A helical minibinder against a Gemmata N-acetyltransferase

The starting design is a 67-residue minibinder that lays two helices across a surface made mostly of loops on its target, an N-acetyltransferase from Gemmata. All structures and binding changes here are computed predictions, with nothing measured.

Target sequence: MSAAPSLPRPFNPPPRLRDTRLPPPGEVPAVLTRGEPETHAYFSEIERLWSSDRAQLETDLRAHGESLESTHWQRLNQVKYPPHWHTCVLVECYGTLQGMMAVENLLRPARLTPAAWVLYVDYIELAPWNYCVPQNRALPLVRDARFKGVGVTLLGEAVRMSVGTTAGGRVGLHALPQADEFYARCGMTRVGPDPLYHDLVYWEYADGAAAACLTALGLSA

Starting design: GMTIEEVKEFMKFMMKLAKKFQKEIDEAYKKGEISEEEIPKLMKELKKVMKKFFKEMNELKEELEKQ

Structure prediction before any mutation:
Amino acid sequence: MSAAPSLPRPFNPPPRLRDTRLPPPGEVPAVLTRGEPETHAYFSEIERLWSSDRAQLETDLRAHGESLESTHWQRLNQVKYPPHWHTCVLVECYGTLQGMMAVENLLRPARLTPAAWVLYVDYIELAPWNYCVPQNRALPLVRDARFKGVGVTLLGEAVRMSVGTTAGGRVGLHALPQADEFYARCGMTRVGPDPLYHDLVYWEYADGAAAACLTALGLSA
Amino acid sequence: GMTIEEVKEFMKFMMKLAKKFQKEIDEAYKKGEISEEEIPKLMKELKKVMKKFFKEMNELKEELEKQ
């Protein structure tokens, strides 16, 4: 039995990704950076850098009966979100962007716990080369992800950001269908399709589940 | 009138006030001053007001940038 720390600790060492081109464990340090959407360069650069690889990924996934809807970031750009509405988190390794998310700076009412709050992840995307093809884990891989652990790293950072707010570690999001198994493995509770979000499934951490998520993912405050 | 930098600082300040208001909603609920059903309604209204404010401020900033 270990005593709970009395103060949050930063990540030490930094989060690590798995480089699938190296023999196991193949770990590489990740660099996380926070920014605000008023620096439109993050969103513009991602579109420019990733657009053809996104199209190829979608083609490859569709050949296996899957799809990965990537319109979310386009709607974020097109819906003229106010300055300071979101905080963006970027994950890099080897000097290259590997994934990103945008979280809302205002908390949302939780759906699982009356009168509680969640930090809401409005957008999360991995670089296209970091998705497996096919995404269905029961099928043989045609193409492995280049780096693994990007999604876990982003979700863990969302939880850590939430711990620093009234949301207390709770996180909520609407998931693309291809991500359902991922959020289930991370210990989130499936609430169900949300008609206000084009029937995307809403997921949320129940009370206490976020701390278990950090422990299960090997992340600590 | 306002400079571009003053508009940016005003928008940042208003987001800080919105966060403070959200904490006050949480505190009011804990004191029994509002019900749990009121929380989503208050947050919906806060978001409406903030979206309208930021839309107007961003339009002003863009007008100032054209000069």

Along helix 1, the binder's Met11, Lys12 and Met15 cover the target's Pro83 to Trp85, while Gln22 and Asp26 hydrogen bond to the target's Leu107 backbone and Trp117, respectively. From helix 2, Lys47, Met50, Lys51 and Phe54 surround target Trp85, and Ile39 and Met43 rest on target Trp117. Each step edits the best design so far, the baseline.

Where K8H/N58S is made, the binder's predicted affinity climbs. Lys8 in helix 1 only grazes target His84, whereas His8 hydrogen bonds to it and lies against both it and Pro83. In helix 2, Ser58 brushes target Pro83, where Asn58 has no steady contact. The histidine looks the likelier contributor, but the edits are not separated, and both are carried forward.

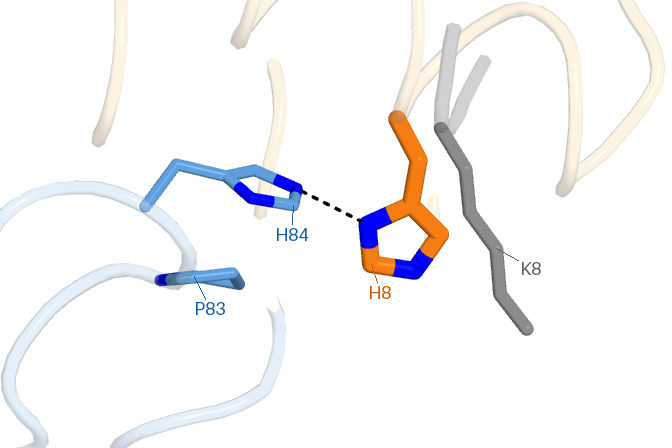
K8H beside target Pro83 and His84, with the old side chain gray, the new one orange and target residues blue. The close-ups each come from a single predicted structure, whose polar contacts are dashed; the description keeps to bonds found in a majority of the models.

Once Q22N is made, the modelled interaction is badly undermined. Asn22 keeps the hydrogen bond to the target's Leu107 backbone but loses its Trp117, and binder His8 comes off target Pro83. An amide one methylene shorter probably cannot span Leu107 and Trp117.

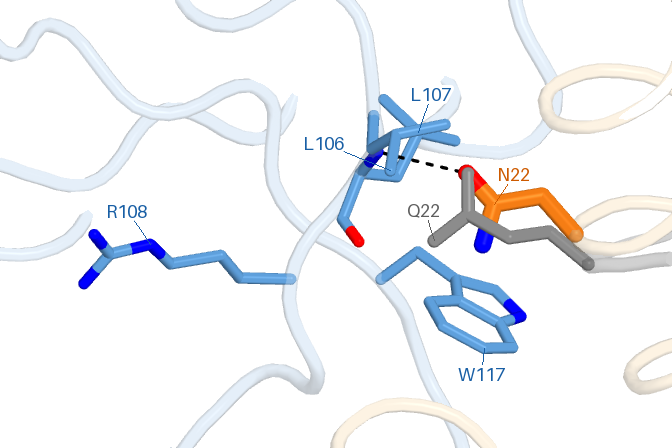
Q22N with target Leu106, Leu107, Arg108 and Trp117.

Q22R is worth a look, because it improves predicted binding. Arg22 gives up the backbone hydrogen bond for one to target Thr166, and lies along the target's Leu106, Leu107 and Trp117. Its long stem and polar tip plausibly suit a hydrophobic patch with a polar edge. Other contacts shift too, with binder Ile39 gaining target Pro109 and binder Asp26 leaving Thr166. This becomes the baseline.

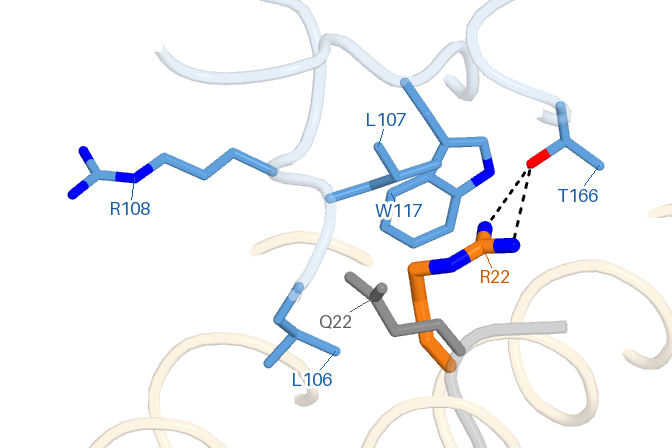
Q22R with target Leu106, Leu107, Trp117 and Thr166.

With E36A/M50L, both in helix 2, computed affinity drops sharply. Glu36 rests on target Pro114, which Ala36 only skims. Leu50 still meets target Trp85, but binder Lys51 loses that ring and binder Ala18 loses target Leu106. Either edit could be responsible.

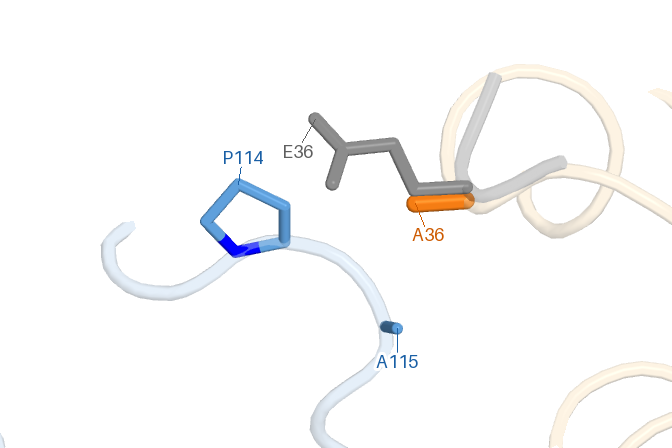
E36A beside target Pro114 and Ala115.

Once M15V/Y29I is made in helix 1, the predicted interaction is greatly weakened. In the baseline, Met15 touches the target's Trp85 and Asn105, and Tyr29 its Ala115. The variant cannot be placed reliably, so there are no new contacts to read. Shorter, beta-branched side chains may cost both reach and helix stability.

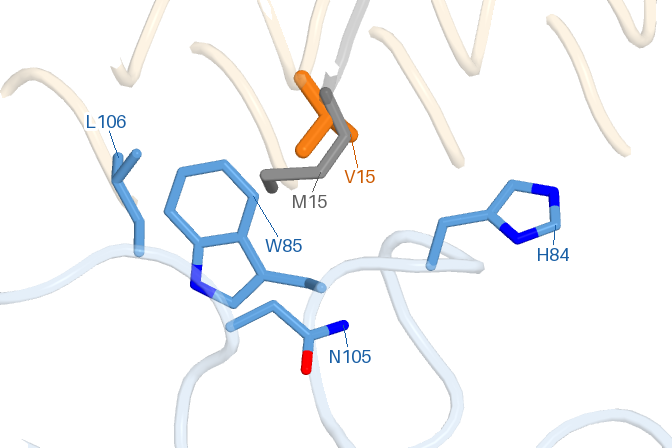
M15V with target His84, Trp85, Asn105 and Leu106.

K19E/K51L deserves a look, because it impairs modelled binding. Lys19 in helix 1 lies against target Asn105, while Glu19 makes only glancing contact with that loop. Leu51 keeps the lysine's contact with target Trp85, though binder Ile25 loses target Trp117. The looser fit may matter, as may the shift toward negative charge.

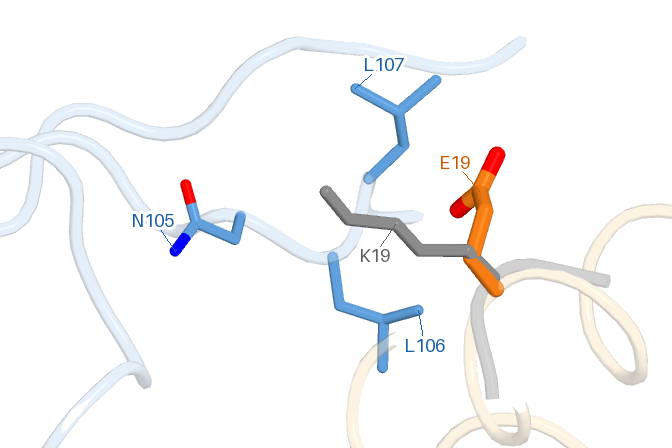
K19E with target Asn105, Leu106 and Leu107.

Where M11V/K61P is made, predicted affinity falls steeply. Met11 ordinarily covers the target's Pro83 and His84, and Lys61 reaches the same proline from helix 2. No dependable binding geometry emerges for the variant. Valine has less reach and proline tends to break a helix, so either could be the cause.

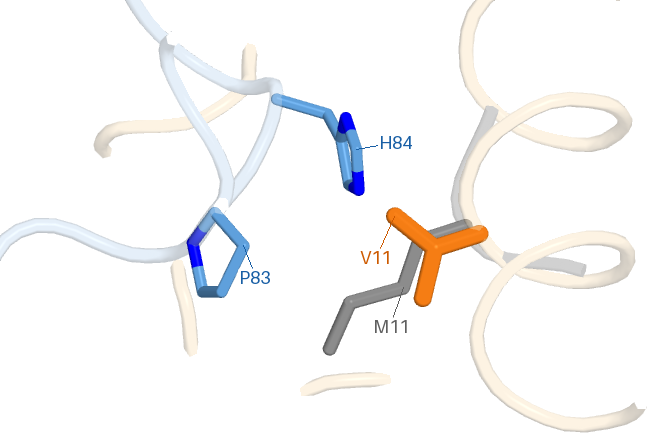
M11V near target Pro83 and His84, with the variant laid onto the earlier design's pose.

Once M50L is made alone, the computed interaction is weakened. Leu50 stays on target Trp85, yet helix 1 loosens, with Met15 losing target Asn105 and Ala18 losing target Leu106. Branched leucine may fit less easily than flexible methionine. The penalty is milder than with E36A/M50L, suggesting that E36A adds a cost in that pairing.

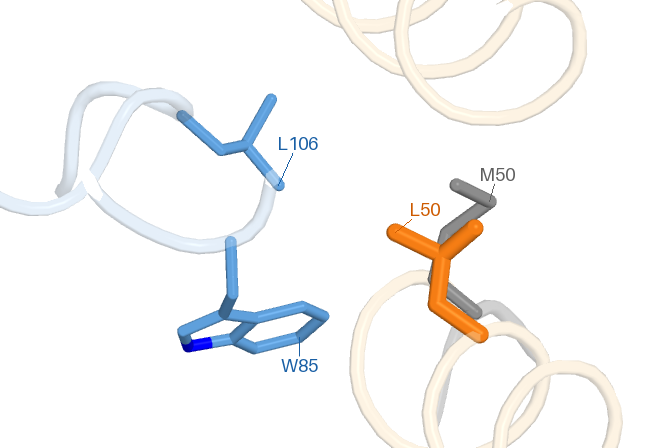
M50L beside target Trp85 and Leu106.

K19Q/M50L is of interest because it severely impairs predicted binding. The baseline has Lys19 on target Asn105 and Met50 on target Trp85, but the variant finds no convincing placement. M50L is already unfavorable, and Gln19 seems to compound it here.

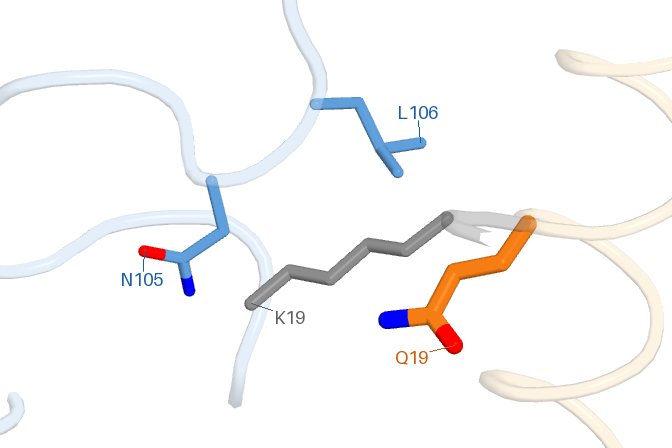
K19Q beside target Asn105 and Leu106.

With R22L/E62R, expected affinity plunges. Leucine cannot make Arg22's hydrogen bond to target Thr166, and replacing Glu62 in helix 2 turns the salt-bridge partner of target Lys80 into a like charge. Both are plausible causes, but the variant's position is too uncertain to tell.

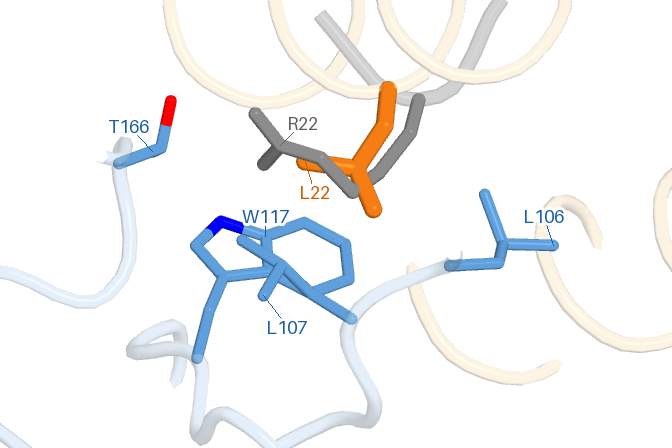
R22L with target Leu106, Leu107, Trp117 and Thr166.

Once M50Q is made, the modelled interaction is severely undermined. The binder sits differently, with Gln50 against the target's Leu106 instead of its Trp85. Taken with the leucine result, this suggests that the site needs both methionine's hydrophobicity and its unbranched shape.

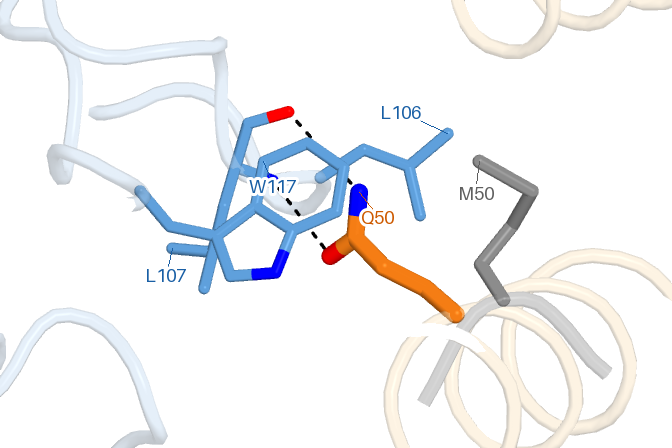
M50Q with target Leu106, Leu107 and Trp117, the old binder laid onto the new pose.

E36A/K47H is worth a look, because it improves computed binding. Lys47 in helix 2 lies on target Trp85 but holds its positive charge near target Arg108. His47 keeps the tryptophan, rests against that arginine, and hydrogen bonds to both it and target Glu104. Ala36 again only skims the target's Pro114 and Ala115. Exchanging repulsion for hydrogen bonds is a likely explanation, although K47H is not tested alone. Both edits join the baseline.

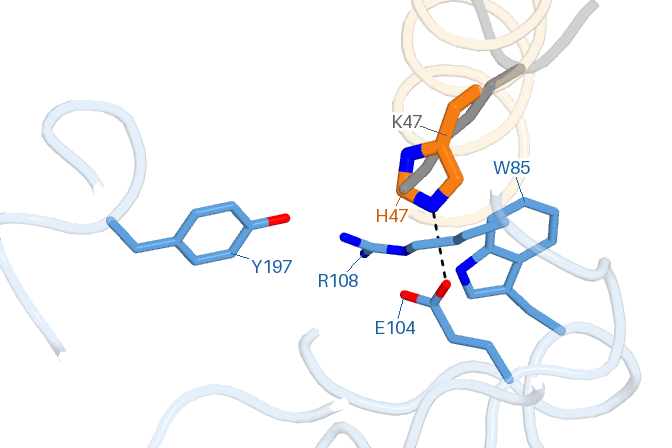
K47H with target Trp85, Glu104, Arg108 and Tyr197.

Where K19R is made, predicted affinity is essentially preserved. Lysine's packing against target Asn105 gives way to a hydrogen bond from arginine to that residue's backbone. It appears to be an even trade, and the baseline keeps Lys19.

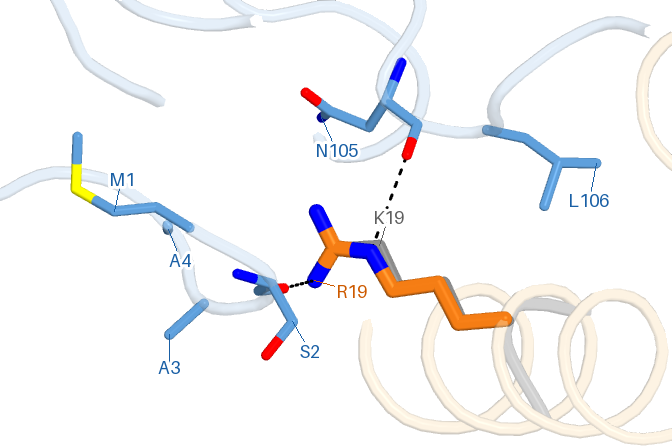
K19R with target Asn105, Leu106 and Met1 to Ala4.

Once M15L/K19Q is made, the modelled interaction stays about level with the baseline. Leu15 holds the target's Trp85 and Asn105 but releases its His84 and Leu106, while Gln19 hydrogen bonds to the Asn105 backbone. Gain and loss may cancel. Gln19 is thus tolerated in this setting, which retains binder Met50, but neither edit is kept.

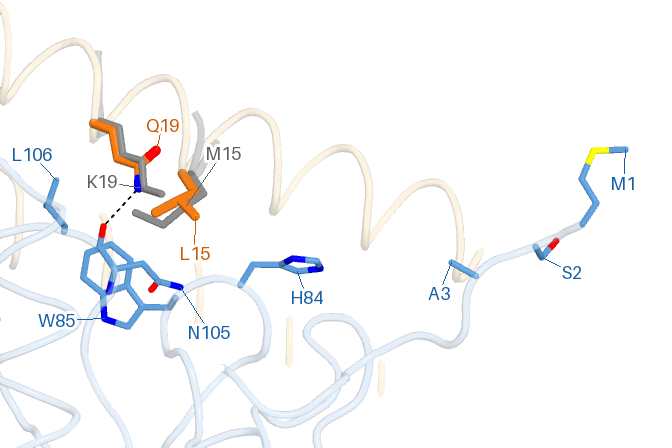
M15L/K19Q with target His84, Trp85, Asn105 and Leu106.

R22Q/H47Y merits attention, because it impairs predicted binding. Gln22 swaps the hydrogen bond to target Thr166 for one to the target's Leu107 backbone. Tyr47 bonds to the target backbone at Leu106 and Leu107, but lacks histidine's contact with target Trp85 and its bonds to target Glu104 and Arg108. The new bonds apparently do not repay the losses, though each edit's share is unknown.

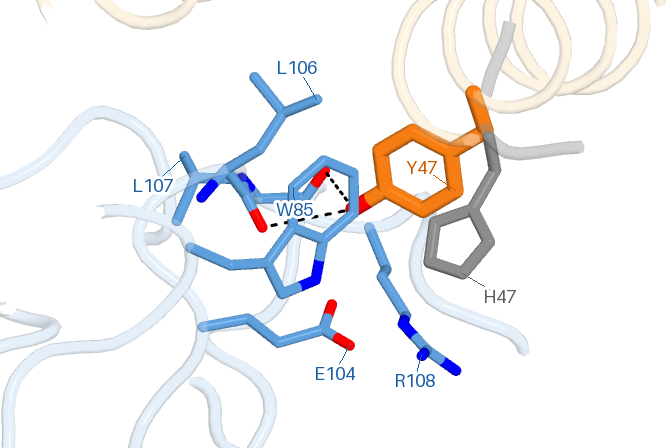
H47Y with target Trp85, Glu104, Leu106, Leu107 and Arg108.

Where R22Y is made, computed affinity falls a long way. Tyr22 meets the same target residues as arginine and even bonds to target Thr166, so the local contacts do not explain it. Farther off, the binder's Lys55 and Glu59 leave target Val79, and its Ser58 loses a hydrogen bond to the target's Gln78 backbone. The rigid ring may alter how the binder seats.

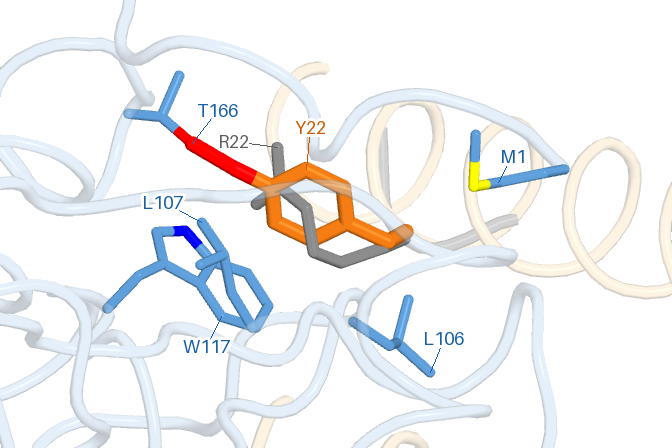
R22Y with target Leu106, Leu107, Trp117 and Thr166.

Once K44M/K55V is made in helix 2, the predicted interaction is much as in the baseline. Binder position 44 only grazes target Leu196 either way. Val55 gives up target Val79 and brushes target Pro82, while the binder's Ser58 and Lys61 lose hydrogen bonds to target Gln78. This edge seems forgiving, which cautions against blaming similar losses for the R22Y result. Neither edit is kept.

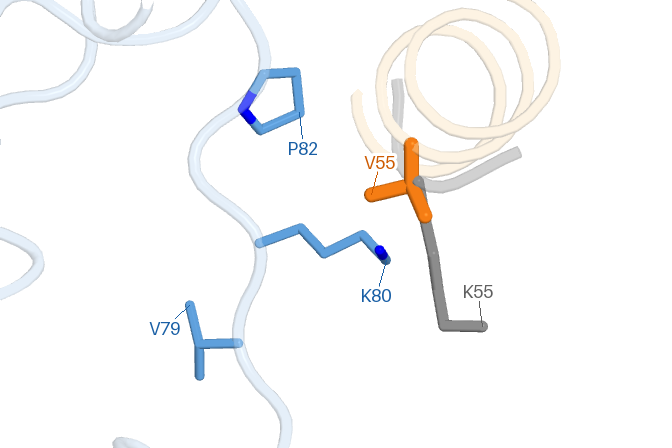
K55V with target Val79, Lys80 and Pro82.

The best design overall carries K8H/Q22R/E36A/K47H/N58S. It is predicted to bind far better than the start, and its interface is modelled with confidence.

Final design: GMTIEEVHEFMKFMMKLAKKFRKEIDEAYKKGEISAEEIPKLMKELHKVMKKFFKEMSELKEELEKQ

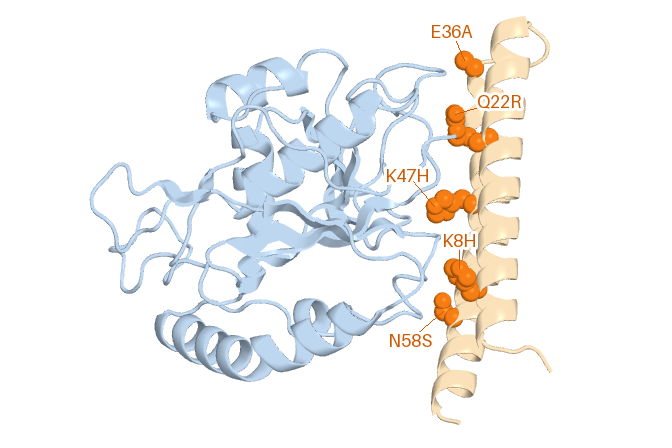
The final complex, with the target pale blue, the binder pale orange and side chains that differ from the start as orange spheres.

The predictions favor a binder that covers the target's Trp85, Leu106 and Trp117 with hydrophobic side chains, here Met15, Ile39, Met43, Met50 and Phe54. Methionine is preferred at binder position 50, over both leucine and glutamine. Around that core, they favor binder residues that pack and hydrogen bond at once: a long, flexible Arg22 reaching target Thr166 and, on the evidence of paired edits, His8 against target His84 and His47 between target Glu104 and Arg108. Binder positions 19, 44 and 55 allow some variation.

They disfavor a short amide or an aromatic ring at binder position 22, and probably a lysine at 47 beside target Arg108. Beta-branched replacements on the contact face of helix 1, proline within helix 2, and charge reversals at binder positions 19 and 62 also look best avoided, though each is seen only alongside another edit.